An antibody against a helical face of a (p)ppGpp synthetase/hydrolase

The surface covered by this antibody Fv was a stretch of helices and connecting loops, with leucines and alanines lying among charged and polar residues. It belonged to a bifunctional (p)ppGpp synthetase/guanosine-3',5'-bis(diphosphate) 3'-pyrophosphohydrolase, perhaps one domain of it.

Our target was this sequence: MSTLERAIVVATRAHEGQYDKGGAAYILHPLRVMMQVSTPEQRIVAVLHDVIEDTPLTLSDLAREGFTLKILAALLALSRRDGESYEDFVVRLGCDPLARTVKMADLADNSDLSRIACPGPADLARLARYRQASAYLQALA

And our starting antibody was this: VH: EVKLVESGPELKKPGETVKISCKASGFIFTNNFMNWVKQAPGKGLKWMGWIDAGYGYTTYADDFKGRFAFSLETSASTAYLQINNLKNEDTATYFCARVEYTELYMDYWGQGTTLTVSS VL: DIVMTQAPATLSVTPGDRVSLSCRASQSVSNYLYWYQQKSHESPRLLLKYVSTLVSGIPSRFSGSGSGSDFTLTINSVEPEDVGMYYCQNSETAFATFGGGTKLEIK

In silico complex, binder last:
């Protein structure tokens, strides 16, 4: 029921028609993050990690798909709350081992400069923030 | 020091509406799923569903889709169970229970709210 | 959904007895199996989490075992204070499911 294959189908359908800044299908980002982690639970969370933030699907929809409460809690941990600073968000998600592992892979994918043709000051500032967050999460081991 | 305090007993007639509260203290309210559990007189525990306190997403067990609604007042660290169009079969004790996001079990329970629905 | 079946429905024992309460799931669940105790007129209390992990403050006479679809709560030497209802619950999905309960009573 709550299999990795099912999660890939759900994420692919939910992100259909979405594109990144470079014009590539958005689903490629969750798929790359999924491939950077190792356990089935980690991969399920990785491929779904943007679904509740970026698509019409809700956590309740994912519950009906048969994903565990552990997976749902990790997805919520990976979702920034209204009014939450980025620093507070990273501290909060770091308390969830599943979310922490997936976030480190997410940050690694988002920090890949090879996909940014001409990085500007905003890109470099964002990269610095991502590196700080990654270092923090790595120290929590 | 973790506490869940539910509102007091309710006596209602069929067709009315009731709203039961569950006030939390001693923990970070928004990092939890707040669960509701029904126990009819002399019967077992029946899970009704949860509301996630961080975002307000709800999940209802099949038997509790329809007349039942979970809600929150986050500033008051309070979860609510509303039951519309009350029926005699709604006579029960209703418990709230928390599940922390990183855990998968109900470690703290409210004291229960007794609801009696009778003509 | 997963159905949890507990047996026996009622268990009458003498203090000091070793007793076992059965919980069977309708399909295999991993270690997302929990046991609760409910004394008369009280809220349920968590006894065991993840099949066999004893919750802090629970007496060591309680233990849990099992895997897959068959689980057991064991009380090594029943005390009079153990009278009450015992429920198993799984959370293999986002839907919590309780068993029907076993009533433990003293002869």
């Amino acid at each position: 029921m709550s299999t990795l294959e099912r999660a890939i189908v759900v994420a692919t359908r939910a992100h259909e028609g979405q594109y990144d800044k470079g014009g590539a299908a958005y689903i490629l980002h969750p798929l790359r993050v999924m491939m950077q982690v190792s356990t089935p639970e980690q991969r399920i969370v990785a491929v779904l990690h943007d679904v509740i933030e970026d698509t019409p699907l809700t956590l309740s929809d994912l519950a009906r798909e048969g994903f565990t409460l552990k997976i749902l809690a990790a997805l919520l941990a990976l979702s920034r709350r209204d009014g939450e600073s980025y620093e507070d968000f990273v501290v909060r998600l770091g308390c969830d081992p599943l979310a922490r592992t997936v976030k480190m892979a997410d940050l690694a994918d988002n920090s890949d400069l090879s996909r940014i043709a001409c990085p500007g000051p905003a890109d470099l500032a964002r990269l610095a923030r991502y590196r700080q967050a990654s270092a923090y999460l790595q120290a929590l081991a | 020091e973790v506490k869940l305090v539910e509102s007091g007993p309710e006596l209602k007639k069929p067709g009315e509406t009731v709203k039961i509260s569950c006030k939390a203290s001693g923990f970070i309210f928004t990092n939890n799923f707040m669960n509701w559990v029904k126990q009819a007189p002399g019967k077992g525990l029946k899970w009704m569903g949860w509301i996630d306190a961080g975002y307000g997403y709800t999940t209802y067990a099949d038997d509790f889709k329809g007349r039942f609604a979970f809600s929150l007042e986050t500033s008051a660290s309070t979860a609510y169970l509303q039951i519309n169009n009350l029926k005699n079969e709604d006579t029960a004790t209703y418990f709230c229970a928390r599940v922390e996001y990183t855990e998968l079990y109900m470690d703290y329970w409210g004291q229960g709210t007794t609801l009696t629905v009778s003509s | 959904d997963i159905v949890m079946t507990q047996a026996p429905a009622t268990l009458s024992v003498t203090p000091g007895d070793r007793v076992s309460l059965s919980c069977r799931a309708s399909q295999s669940v991993s270690n997302y199996l929990y046991w609760y105790q409910q004394k008369s007129h009280e809220s349920p209390r968590l006894l065991l989490k993840y099949v066999s992990t004893l919750v802090s403050g629970i007496p060591s006479r309680f233990s849990g075992s099992g895997s897959g679809s068959d689980f057991t709560l064991t009380i090594n030497s029943v005390e009079p204070e153990d009278v009450g209802m015992y429920y198993c619950q799984n959370s293999e999905t986002a839907f919590a499911t309780f068993g029907g309960g076993t009533k433990l009573e003293i002869k």

All the structures and binding changes here came from a computer's assessment of predicted interfaces, and none was measured. H: and L: mark the antibody's heavy and light chains, each numbered sequentially, and target residues have no prefix. Each variant was compared with the template, the best design up to that point.

We began with H:Y101G in CDR-H3, where the tyrosine rested against Ala73 and Leu76. Carrying it, the binder was predicted to attach far less firmly, and no reliable complex emerged. Glycine probably left that hydrophobic spot uncovered and loosened the loop.

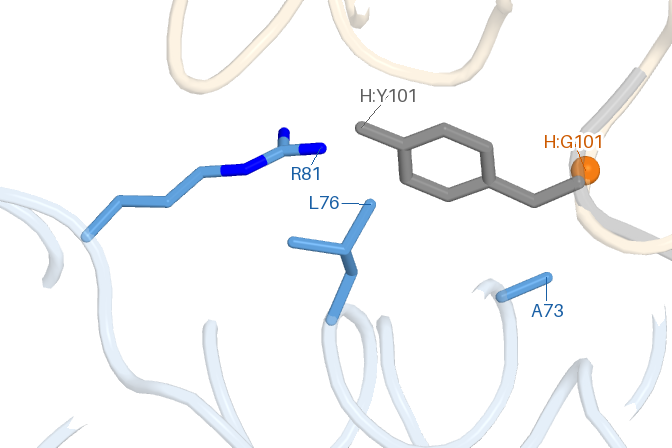
H:Y101G is laid onto the template's pose near Ala73, Leu76 and Arg81, with the old side chain gray, the new one orange and target residues blue. Only one of the repeated predictions is pictured each time, with dashes for its possible hydrogen bonds; some don't hold up in repeat predictions, and the text doesn't count them.

H:Y57R replaced a CDR-H2 ring lying across Thr58, Leu59 and Leu76. Its modelled effect on binding was strongly detrimental, and the antibody could not be placed with confidence. A flexible, charged side chain was presumably a poor partner for those leucines.

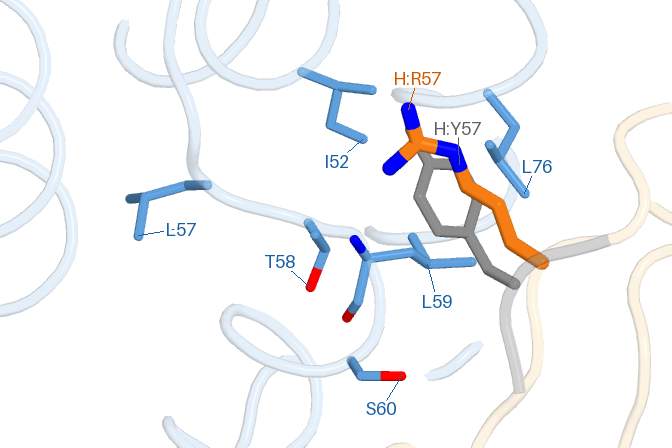
H:Y57R is shown with Thr58, Leu59 and Leu76.

Next came H:Y55R/L:Y32G. H:Tyr55, in CDR-H2, hydrogen-bonded to the backbone of Leu76 and Ser79 and leaned on both and on Arg81, while L:Tyr32, in CDR-L1, hydrogen-bonded to Glu41. The pair seemed to hurt predicted binding badly, leaving no dependable structure. Arginine beside Arg81 may have been repelled, but the lost light-chain ring could equally have been responsible.

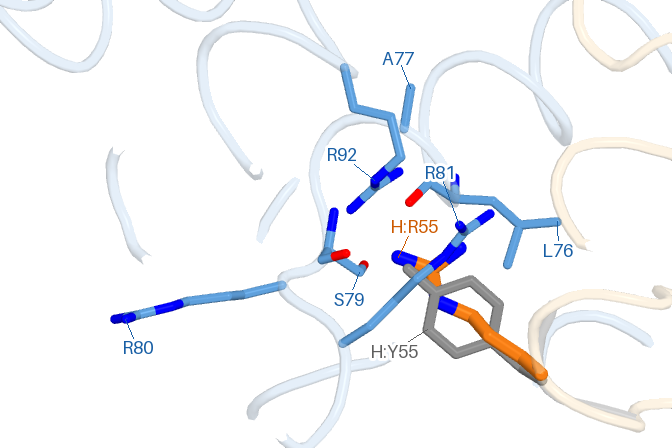
H:Y55R is laid onto the template's pose beside Leu76, Ser79 and Arg81.

H:V99I lengthened a CDR-H3 valine that only grazed Leu69. The computed verdict on binding was neutral, so the template stayed. Isoleucine did make fuller contact with Leu69, but that leucine already had several partners, and another apparently added little.

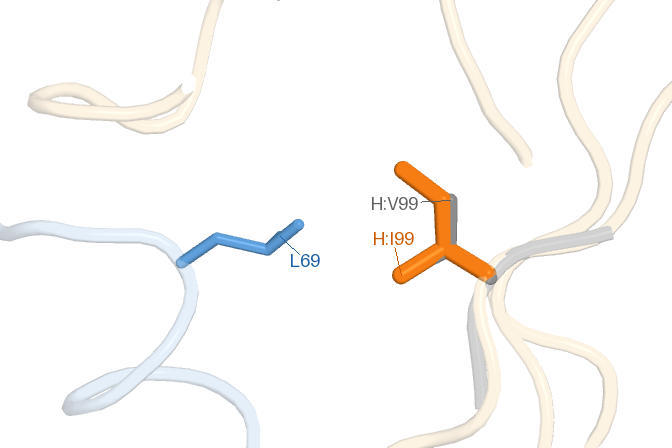
H:V99I is shown beside Leu69.

H:T30W changed a CDR-H1 threonine that hydrogen-bonded to Arg81 through both backbone and side chain. With tryptophan, the binder was expected to hold less firmly. The backbone bond survived and the ring lay against Arg81, but this evidently did not repay the lost hydroxyl bond.

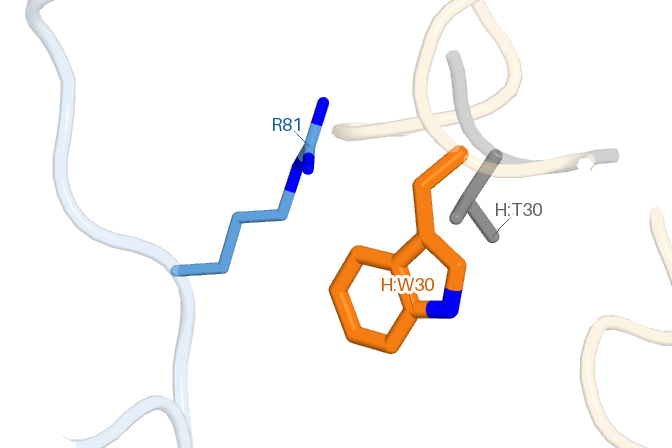
H:T30W is shown beside Arg81.

H:T59V, in CDR-H2, replaced a threonine that brushed Ser60 and Ala63. The predicted effect on binding was favorable, and this variant became the template. Valine still only skimmed Ala63, so the contacts offered little explanation. Possibly a methyl suited this sheltered-looking edge better than a hydroxyl did.

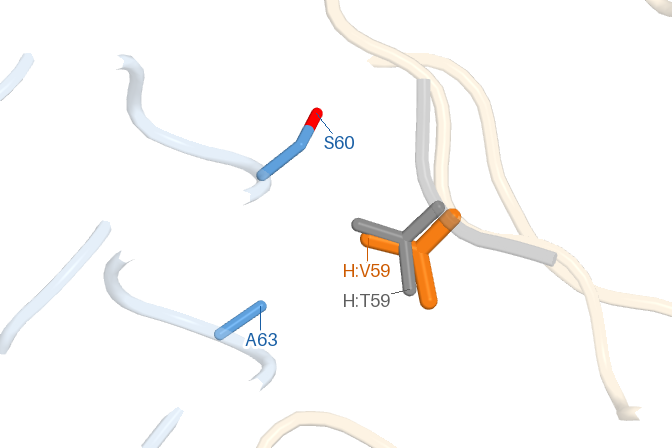
H:T59V is shown with Ser60 and Ala63.

L:F95I exchanged a CDR-L3 ring that sat against Ala63. It appeared to do great harm to modelled binding, and no trustworthy arrangement was found. That modest contact hardly explained so large a loss, so the ring may also have supported the loop.

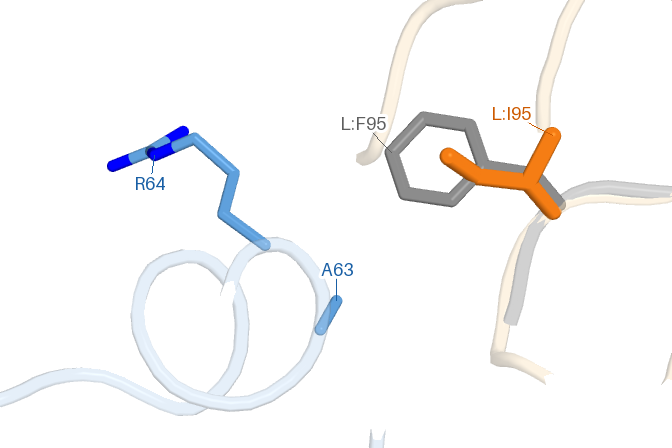
L:F95I is laid onto the template's pose near Ala63 and Arg64.

H:Y57F removed just the hydroxyl from the tyrosine covering Thr58, Leu59 and Leu76. For predicted binding, the call was neutral, and tyrosine stayed. Phenylalanine kept those contacts and also reached Ile52. Set beside the arginine result, this suggested that the ring mattered and its hydroxyl did not.

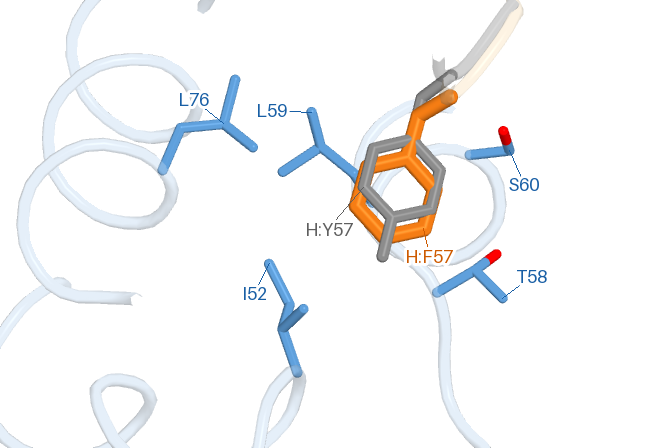
H:Y57F is shown with Ile52, Thr58, Leu59 and Leu76.

H:V59T/L:S30D changed the valine at the edge of Ala63 along with a CDR-L1 serine that had no lasting target contact. This binder was predicted to attach less firmly. Threonine again brushed Ser60 and Ala63, and the aspartate found no steady partner. Undoing the earlier valine gain was a likely cause, though the aspartate may have contributed.

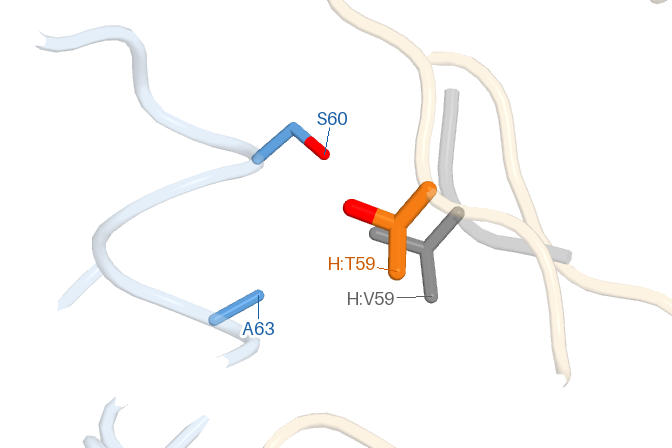
H:V59T is shown with Ser60 and Ala63.

H:L104E put a charge into CDR-H3, where leucine had nestled against Leu69 and Lys70. Its computed effect on binding was favorable, and it joined H:Val59 in the template. Glutamate lay along Lys70 and hydrogen-bonded to its backbone. Elsewhere, L:Tyr32 met Met1, L:Glu92 bonded to the Met1 backbone, and L:Ala94 reached Leu69. An acid plausibly suited the start of this helix, with its exposed backbone amides and nearby lysine, and the light chain's new contacts may have helped too.

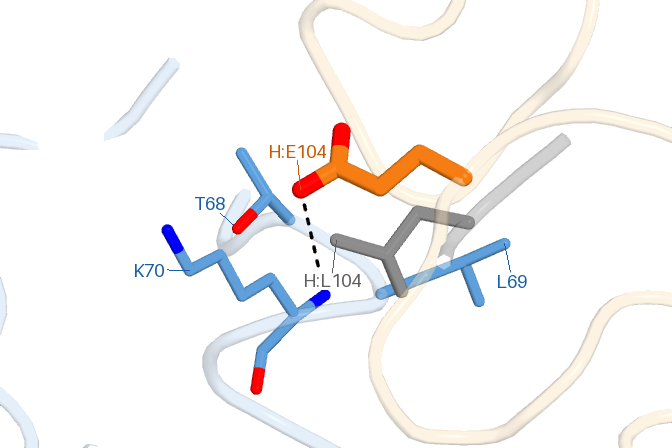
H:L104E is shown with Thr68, Leu69 and Lys70.

H:T58N altered a CDR-H2 residue whose backbone hydrogen-bonded to Ser60. It seemed not to matter for predicted binding and was not kept. The bond persisted, as one might expect when it needs no side chain, although H:Trp50 lost contact with Leu59.

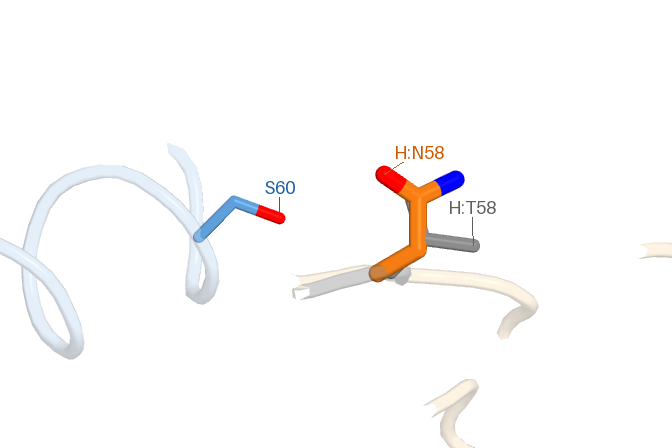
H:T58N is shown beside Ser60.

In H:F33M/L:T93H, the CDR-H1 phenylalanine had covered Leu69, Ala73 and Leu76, and the CDR-L3 threonine had rested on Gly66. The modelled verdict on binding was strongly unfavorable, with no convincing complex. Methionine may have filled the hydrophobic patch poorly, or histidine may have crowded Gly66, and we could not separate the two.

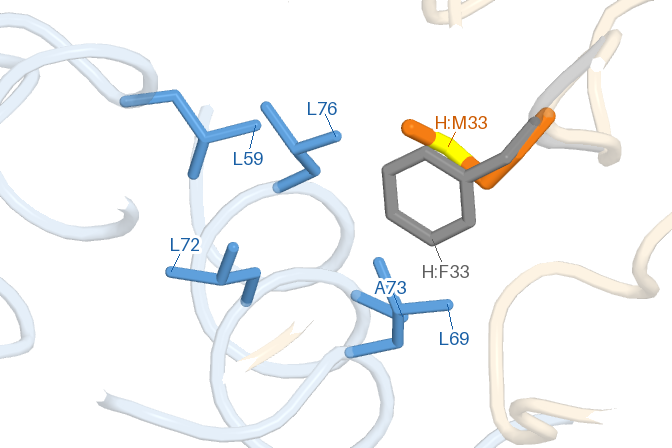
H:F33M is laid onto the template's pose near Leu69, Ala73 and Leu76.

L:E92Y replaced the CDR-L3 glutamate that touched Met1 and bonded to its backbone. Carrying tyrosine, the binder was expected to attach about as firmly, so glutamate stayed. The ring still touched Met1 without the hydrogen bond, perhaps making an even trade.

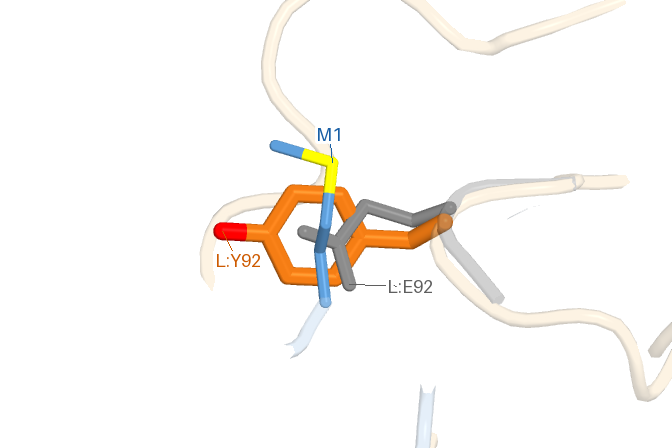
L:E92Y is shown beside Met1.

Then came H:Y55F/L:S30Y. In this template, H:Tyr55 leaned on Leu76 and Arg81 and hydrogen-bonded to Arg81, Arg92 and the backbone of Leu76 and Ser79, while L:Ser30 still had no steady partner. The predicted effect on binding was favorable, and both replacements entered the template. H:Phe55 lay against Leu76, Ser79, Arg80 and Arg81, and L:Tyr30 reached Met1. Broader nonpolar contact may have outweighed the lost hydrogen bonds, but neither replacement was tested alone.

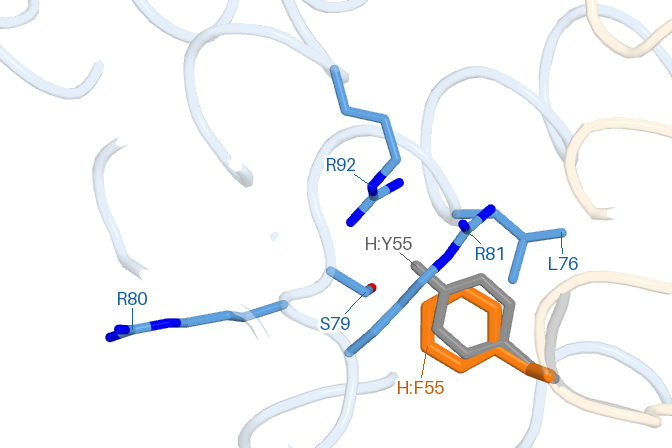
H:Y55F is shown with Leu76, Ser79, Arg80, Arg81 and Arg92.

H:Y57W/L:T93G enlarged the ring over Thr58, Leu59 and Leu76 and removed the side chain resting on Gly66. Together they appeared to hurt computed binding severely. Tryptophan kept Thr58 and Leu59 but lost Leu76, and glycine only skimmed Met1 and the stretch from Gly66 to Leu69. H:Glu104 shifted its packing from Lys70 to Leu69, while L:Tyr32 lost Thr68 and L:Ala94 lost Leu69. An oversized ring, a slacker loop or both may have unsettled the fit.

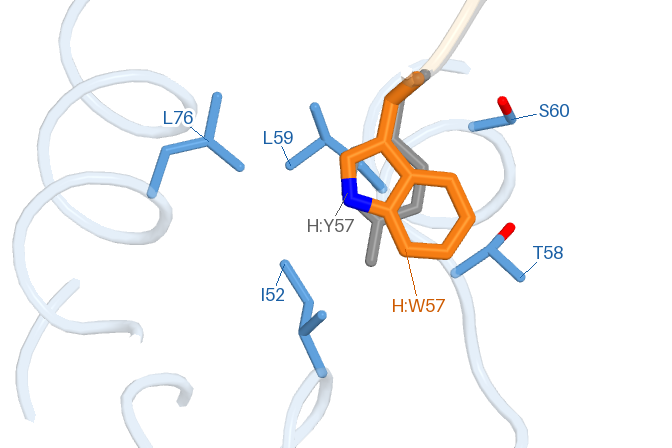
H:Y57W is shown with Thr58, Leu59 and Leu76.

The best design overall therefore carried H:T59V/H:L104E/H:Y55F/L:S30Y. It was predicted to bind far better than the starting antibody, through a confidently modelled interface.

Its sequence was this: VH: EVKLVESGPELKKPGETVKISCKASGFIFTNNFMNWVKQAPGKGLKWMGWIDAGFGYTVYADDFKGRFAFSLETSASTAYLQINNLKNEDTATYFCARVEYTEEYMDYWGQGTTLTVSS VL: DIVMTQAPATLSVTPGDRVSLSCRASQSVYNYLYWYQQKSHESPRLLLKYVSTLVSGIPSRFSGSGSGSDFTLTINSVEPEDVGMYYCQNSETAFATFGGGTKLEIK

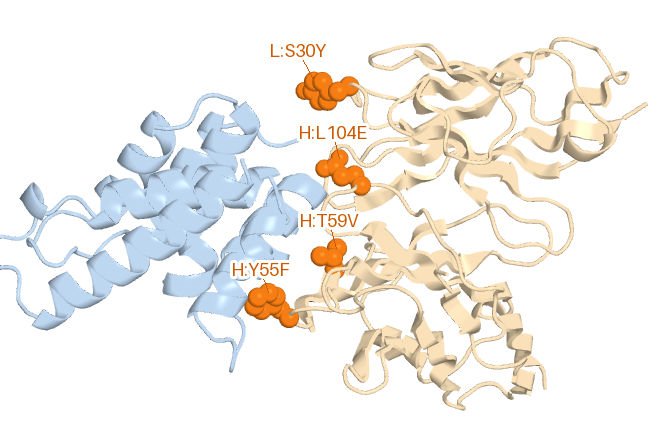
The whole final complex is shown with the target pale blue, the binder pale orange and the side chains that differ from the start as orange spheres.

So what did this target want? The predictions favored aromatic cover for the patch formed by Leu59, Leu69, Leu72, Ala73 and Leu76, supplied by H:Phe33, H:Trp50, H:Tyr101 and either tyrosine or phenylalanine at H:57. Around it they favored well-placed polar groups, with H:Thr30 and H:Asn31 bonding to Arg81, and H:Glu104 bonding to Thr68 and the Lys70 backbone. They also favored valine at H:59, phenylalanine at L:95 against Ala63 and Arg64, and, as a pair, H:Phe55 beside Arg81 with L:Tyr30 on Met1. Backbone bonds from H:Thr58 to Ser60 and L:Ala94 to Phe67 helped frame the site.

The predictions argued against trading interface rings for glycine, arginine or aliphatic side chains, and against shrinking or enlarging L:Thr93, though several of those warnings came only from paired replacements. Extra bulk offered no predicted gain at H:99 or L:92, and was unfavorable at H:30, where it cost a hydrogen bond.